Mutational analysis of a nanobody designed against a DUF306 domain-containing protein

The starting design was a 113-residue nanobody that met a DUF306 domain-containing protein from Halobacteriovoraceae with all three CDRs and part of its framework. All structures and binding effects described here were computed, not measured. Residues are numbered sequentially along each chain, without an antibody numbering scheme.

Target sequence: MKFLILGLTLLASLNASAQYKAADLKGTYTVQGVGFPYVATFKLFNLSGLPVVSFTEELEGKLNCKGMYSVSYGTQVDITMYCGDISFNEAYQKFMSDVEPDFTQVVDLKGVTPEQLNSRFVAPVKSSLYDNVELSFEFVKSK

Starting design: DVQLQASGGGSVQAGGSLRLSCVASQNLSSFYSLGWYRQVPGSQRERVALIVFDLLFYAGSVEGRFTISRDNAKNSIYLQMNNLKPEDSAVYYCRARLLKKYWGQGTQVTVSS

Computed backbone of the complex, before any changes:
Amino acid sequence: MKFLILGLTLLASLNASAQYKAADLKGTYTVQGVGFPYVATFKLFNLSGLPVVSFTEELEGKLNCKGMYSVSYGTQVDITMYCGDISFNEAYQKFMSDVEPDFTQVVDLKGVTPEQLNSRFVAPVKSSLYDNVELSFEFVKSK
Amino acid sequence: DVQLQASGGGSVQAGGSLRLSCVASQNLSSFYSLGWYRQVPGSQRERVALIVFDLLFYAGSVEGRFTISRDNAKNSIYLQMNNLKPEDSAVYYCRARLLKKYWGQGTQVTVSS
Repeated sequence: MKFLILGLTLLASLNASAQYKAADLKGTYTVQGVGFPYVATFKLFNLSGLPVVSFTEELEGKLNCKGMYSVSYGTQVDITMYCGDISFNEAYQKFMSDVEPDFTQVVDLKGVTPEQLNSRFVAPVKSSLYDNVELSFEFVKSK
Repeated sequence: DVQLQASGGGSVQAGGSLRLSCVASQNLSSFYSLGWYRQVPGSQRERVALIVFDLLFYAGSVEGRFTISRDNAKNSIYLQMNNLKPEDSAVYYCRARLLKKYWGQGTQVTVSS
């Protein structure tokens, strides 16, 4: 049992984190702050070959944004957002023209298993909206 | 447009206290973050204290000595500064942020040894 436990620990440190591609993240997520009152909806999908995201905040302001997402290192989700009454085509044109985004976010999926990803998980997020301080959010995938 | 009015600066001896105030022209719950920053001439503004929703964050150099707070009824943010040191001397700015950053006018804090 001692060697089995050691082997599992070594495998966990080397291969514990699942590796994700943009296609693996498609879906609709309800997002809630852990320890603070925040609710938002993120929709990640493929639009004509592009990994796109929409964001709707249900608190004050009713913020609506569209943008692009990508996955780095198999676990880091990078999100770039343009806000306002715009289409995905307009958001994409801003992205391709290097227009400064309204905000960016990084979601860290280290330690999130595929089963958790498809149901519910907690992950740290850094957002330029919060001066890149790290906050914890709970993600609940729909359907 | 959002307006912020900062006040409460002044001169104090080392070890003393000051309380800064900042009044916003609209409801504080309209912002993702509220904070205090400071700047010494020739340097970039540095973050001193931040409120993100209900969570508080402090620069290491002021933790335990400074306290940020808010009063939603008065649309006001405060910075209580205790045990002041000469290195705390700076112009202090309040800031509110949603998508855009809104800055108050600075208020000078001068700490004598």

The nanobody sat across several target loops and neighbouring strands. In CDR1, S29 hydrogen-bonded to target E60, while Y32 hydrogen-bonded to target E57 and lay against L63, L129 and Y130. CDR2 covered a largely hydrophobic surface, with F53 against target F36, Y38, Y130 and L135, and F57 against V133 and L135. Framework residues Y37 and R47 joined R95 and R97 of CDR3 around target D131, and the binder's L99 reached target L63, C83 and F103. Each candidate was made from, and compared with, the baseline, the best design up to that point.

1. S29N left predicted binding essentially unchanged, and the baseline stayed. The CDR1 serine had hydrogen-bonded to target E60, whereas asparagine made no stable contact. That bond therefore seemed to contribute little, as is common for polar contacts that compete with water.

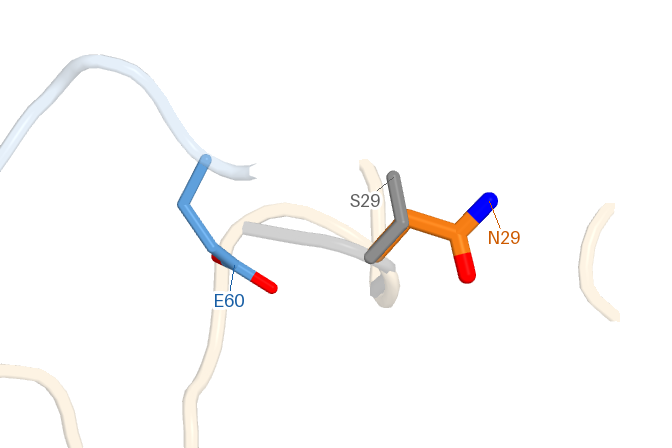
S29N near target E60, with the old side chain in gray, the new one in orange and the target in blue. The close-ups each come from a single predicted structure, whose polar contacts are dashed; a bond that most other predictions lack is treated as absent in the text.

2. L50F/L98V ranked worse and was discarded. In CDR2, L50 had rested against target D131, but phenylalanine leaned on V133 instead, while position 98 in CDR3 only grazed L129 either way. Despite some new packing nearby, the binder's Y37 lost its hydrogen bond to D131 and F57 left target L135. The bulkier ring may have displaced its neighbours, although neither mutation was tested alone.

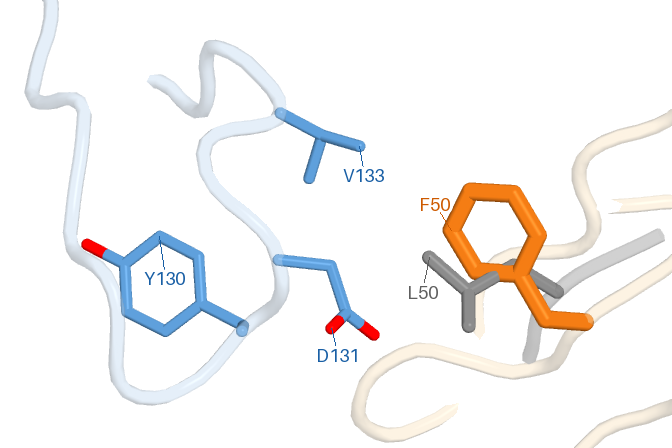
L50F with target Y130, D131 and V133.

3. With L28I/D54T, predicted binding was greatly improved, and this candidate became the baseline. Position 28 in CDR1 had no stable contact before or after. In CDR2, D54 had lain against target P37, whereas threonine only brushed G35 and F36. Elsewhere, the binder's S33 gained a hydrogen bond to the target's L129 backbone, and R47 settled against D131. Removing a charge beside a nonpolar loop may have helped, but the credit could not be divided between the mutations.

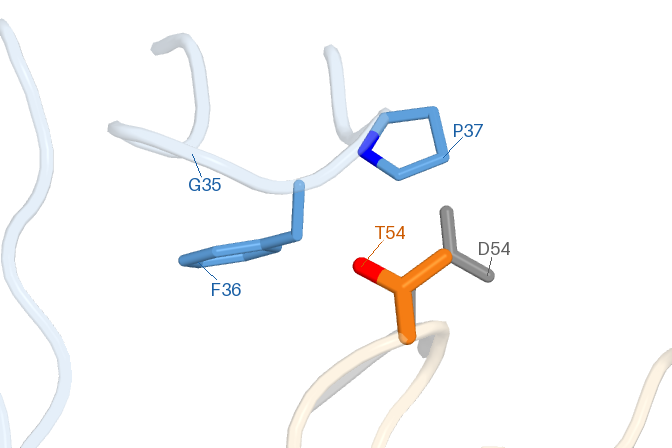
D54T beside target G35, F36 and P37.

4. S30D/L55K was predicted to be harmful and was not kept. In CDR1, S30 had scarcely reached target E60; aspartate formed a salt bridge and a backbone hydrogen bond with K62, but also brought its negative charge close to E60. In CDR2, lysine kept the leucine's contact with target F36 and added L135. These gains were perhaps outweighed by repulsion and by the loss of the bond between binder S33 and target L129.

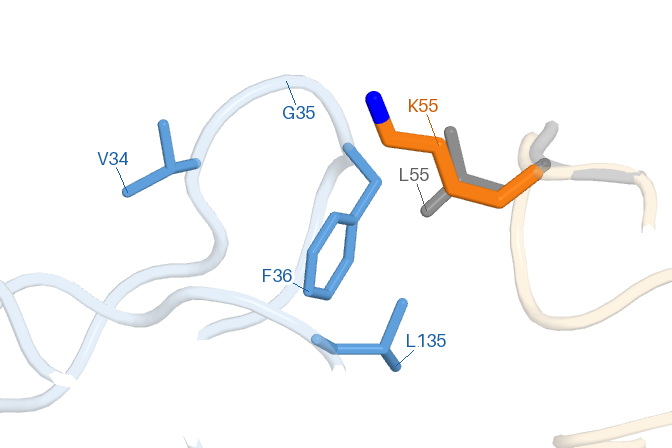
L55K with target V34, G35, F36 and L135.

5. S30D alone also reduced predicted binding, leaving the baseline in place. This time the aspartate found no stable partner, where serine had lightly touched target E60. The binder's S33 again lost its bond to L129, and R47 its packing against D131, suggesting an indirect cost through a shift in the interface.

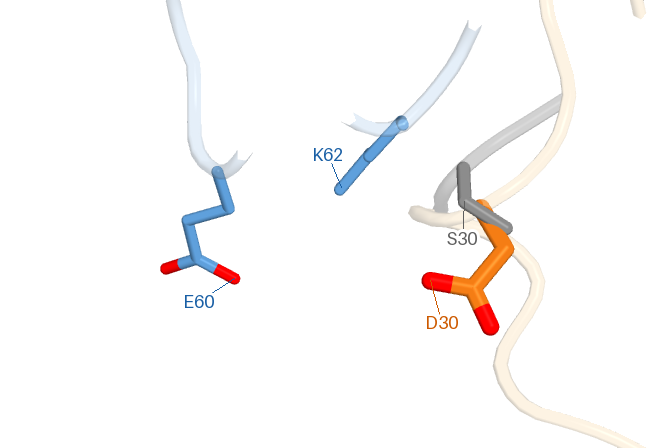
S30D near target E60 and K62.

6. S33T/V52S/L55I ranked far worse and was rejected. Threonine at CDR1 position 33 lay against target Y130 but lacked the serine's hydrogen bond to the L129 backbone. In CDR2, serine at 52 gave up the valine's firm contact with Y130, while isoleucine at 55 kept F36 and added L135. The lost bond and a hydroxyl in nonpolar surroundings were both plausible causes.

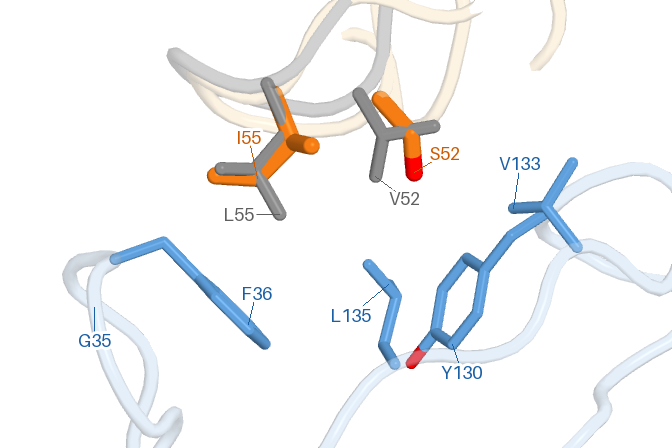
L55I and V52S with target G35, F36, Y130, V133 and L135.

7. On its own, L55K was predicted to be damaging, and it was set aside. The lysine lay against target L135 but let go of F36, which leucine had covered. Although the binder's T54 gained a hydrogen bond to the G35 backbone, S33 lost its bond to L129 and R47 loosened against D131. On this baseline, lysine apparently unsettled more than it added.

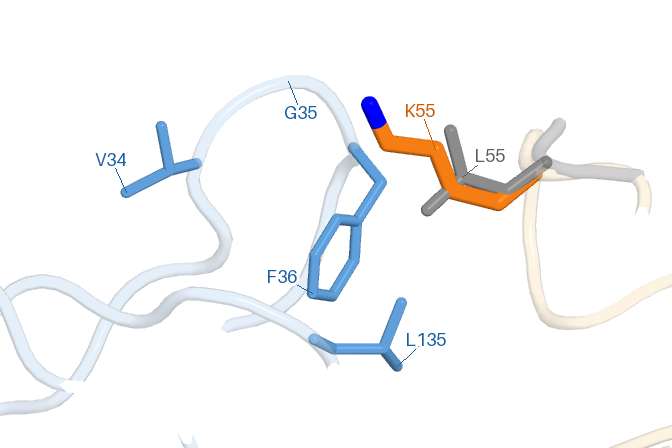
L55K alongside target V34, G35, F36 and L135.

8. S29A/S30D/V52A improved predicted binding and became the baseline. Neither CDR1 replacement made a stable target contact. In CDR2, alanine still met target Y130 as valine had, and the binder's L50 regained D131. A smaller nonpolar residue may have let the loop sit more comfortably, though V52A was not isolated. S30D, previously unfavourable alone, was carried forward with the others.

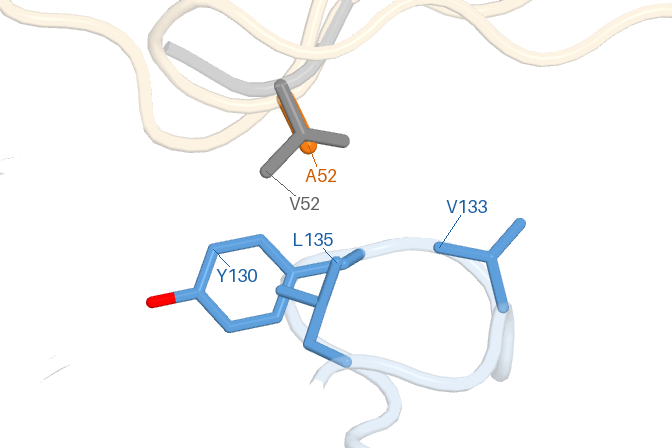
V52A with target Y130, V133 and L135.

9. Predicted binding was sharply reduced by F57L, which was dropped. The CDR2 phenylalanine had spanned target V133 and L135, but leucine reached only V133, and the binder's A52 also lost Y130. Since both side chains are hydrophobic, the ring's breadth and shape probably mattered.

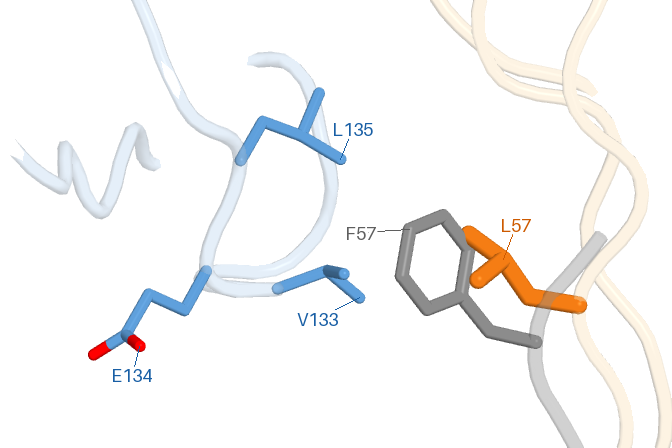
F57L against target V133, E134 and L135.

10. Y32N/R95K was predicted to be severely damaging and was not retained. In CDR1, the short asparagine touched only target Y130, forfeiting the tyrosine's hydrogen bond to E57 and its packing with L63 and L129. In CDR3, lysine preserved the salt bridge to D131, though not the arginine's close packing. The contacts pointed mainly to position 32, without clearing R95K.

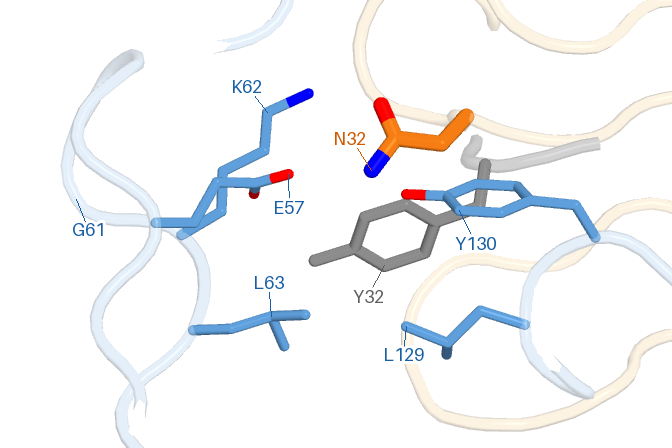
Y32N with target E57, G61, K62, L63, L129 and Y130.

11. Y32H ranked worse, so the tyrosine stayed. Histidine kept the hydrogen bond to target E57 and the contacts with L63, L129 and Y130, losing only the packing against E57. A smaller, more polar ring could evidently reach the same partners, but probably filled the space less well.

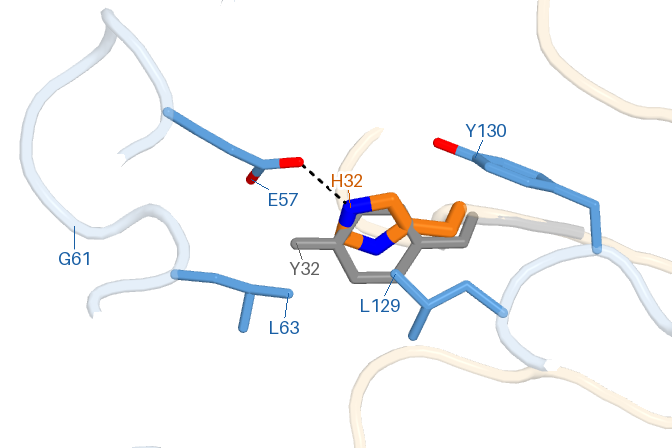
Y32H with target E57, G61, L63, L129 and Y130.

12. For A52I/F53V, predicted binding was greatly reduced, and the baseline stood. Isoleucine added target V133 to the alanine's contact with Y130. Next to it in CDR2, valine touched F36 and P37 but surrendered Y38, Y130 and L135, which phenylalanine had bridged. The binder's S33 also lost its bond to L129. Removal of the ring was the likelier cause, although added bulk at 52 may have contributed.

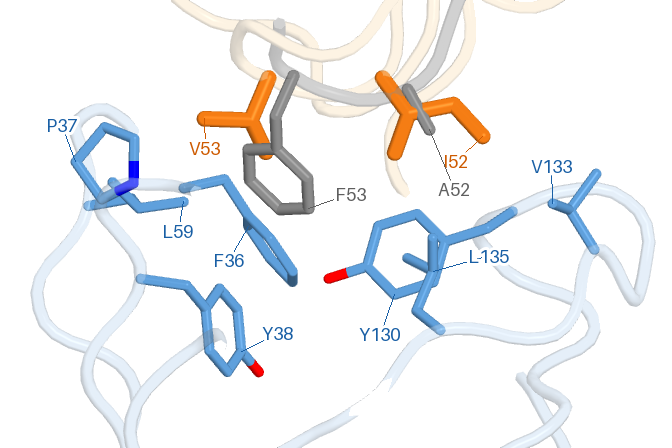
F53V and A52I with target F36, P37, Y38, L59, Y130, V133 and L135.

13. L55K, now on the baseline containing S29A/S30D/V52A, was predicted to be advantageous and was adopted. Where leucine had met only target F36, lysine lay along G35, F36 and L135, presumably using its hydrocarbon stem, since it formed no salt bridge. Unlike in candidates 4 and 7, the bond between binder S33 and target L129 survived. The nearby alanine at 52 may have made room, but the contacts did not establish why the outcome reversed.

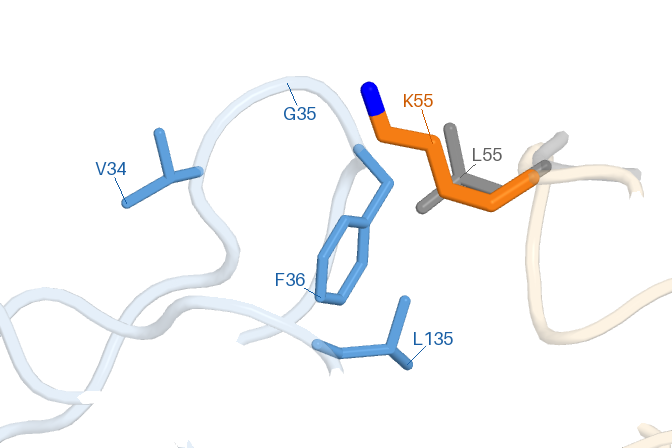
L55K shown with target V34, G35, F36 and L135.

14. L34V was predicted to be harmless but offered no gain, and the baseline was kept. Neither residue at this CDR1 position made a stable target contact, consistent with a conservative change away from the interface.

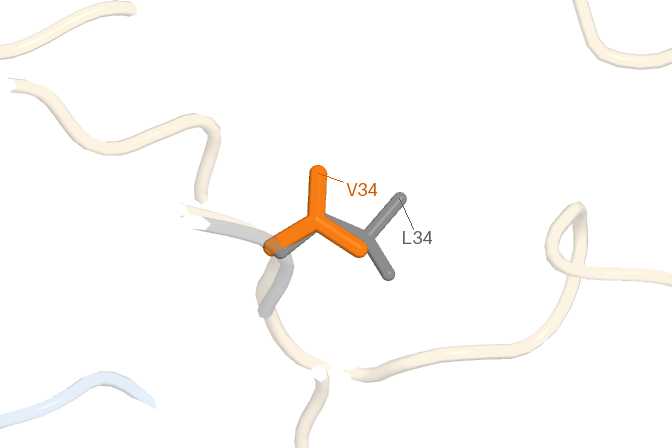
L34V, with no target residue close enough to be drawn.

15. L56E/Y58F/L98G left predicted binding about the same and was not carried forward. CDR2 positions 56 and 58 had no stable contact before or after, and position 98 in CDR3 remained at the fringe of target L129. Their slight involvement probably explained why even a new charge and a deleted side chain passed with little effect.

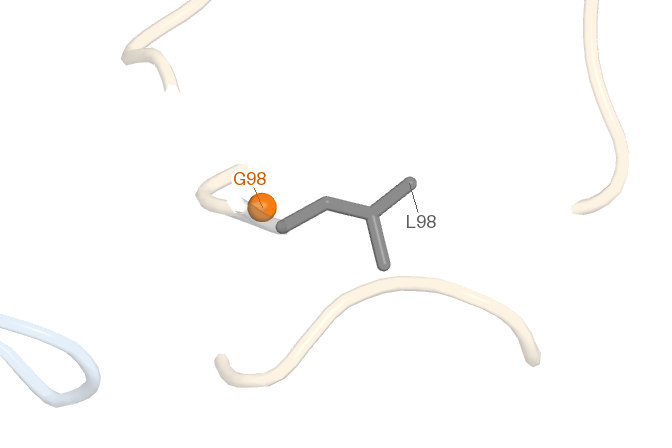
L98G, with no target residue near enough to be shown.

16. S33H/R97L was predicted to be very harmful and was discarded. Histidine in CDR1 pressed against target Y130 and D131 but lost the serine's hydrogen bond to the L129 backbone. Leucine in CDR3 still touched L129, yet could not replace the arginine's hydrogen bonds to the backbones of D102 and S128. Packing apparently did not compensate for these polar anchors, though their separate costs remained unknown.

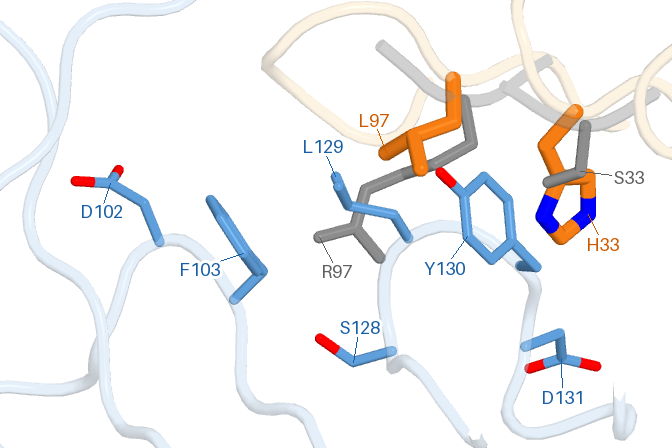
R97L and S33H with target D102, F103, S128, L129, Y130 and D131.

17. A52S/F53M/T54N ranked far worse and was rejected. In the baseline, these CDR2 residues had met target Y130, the hydrophobic surface around F36, and the edge of the G35–P37 loop, respectively. The candidate could not be placed reliably on the target, so no new contacts could be interpreted. Losing the aromatic ring while adding polar neighbours was a plausible cause.

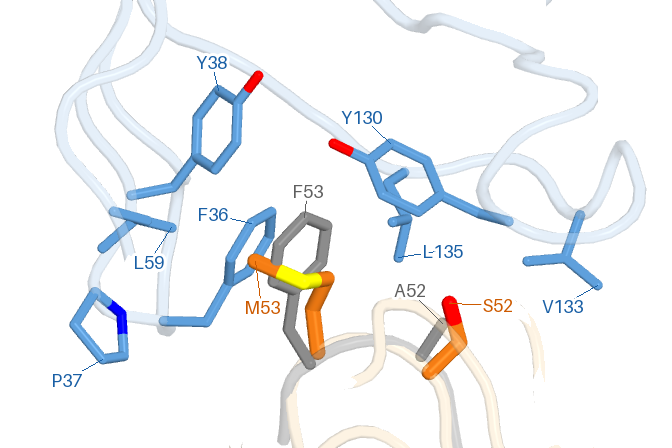
F53M and A52S with target F36, P37, Y38, L59, Y130, V133 and L135.

The best design overall was candidate 13, carrying L28I/S29A/S30D/V52A/D54T/L55K. It ranked far better than the starting design, and its interface was predicted with confidence.

Final design: DVQLQASGGGSVQAGGSLRLSCVASQNIADFYSLGWYRQVPGSQRERVALIAFTKLFYAGSVEGRFTISRDNAKNSIYLQMNNLKPEDSAVYYCRARLLKKYWGQGTQVTVSS

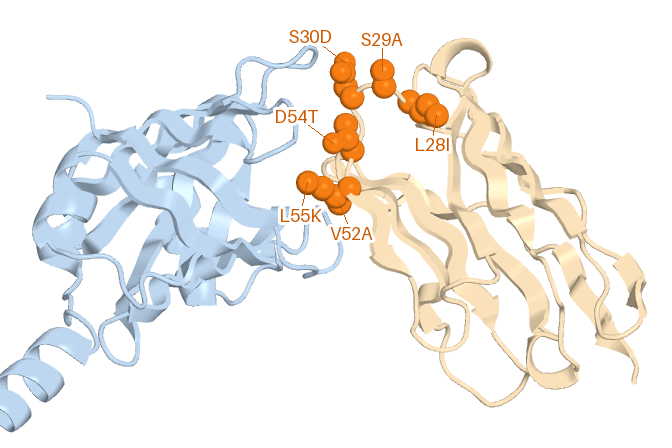
The final complex, with the target in pale blue, the binder in pale orange and side chains differing from the start as orange spheres.

The predictions favoured a binder that covered this target's hydrophobic surface with large aromatic side chains: tyrosine at 32 to pair with target E57 and lie against L63 and L129, phenylalanine at 53 across F36, Y38, Y130 and L135, and phenylalanine at 57 across V133 and L135. Every candidate that shrank one of these ranked worse. Polar anchors complemented them, with binder S33 and R97 bonding to the target backbone, and Y37, R47 and R95 surrounding target D131. The binder's L99 supplied further hydrophobic contact, although it, Y37 and R47 were never varied.

Around this core, the best-ranked design had a small nonpolar residue at binder position 52, an uncharged one at 54, and a lysine at 55 whose predicted benefit depended on its background. Positions 29, 34, 56, 58 and 98 appeared permissive. The predictions argued against removing the aromatic rings, and more tentatively against added bulk at 33 or 50, serine at 52, and trading backbone hydrogen bonds for extra packing.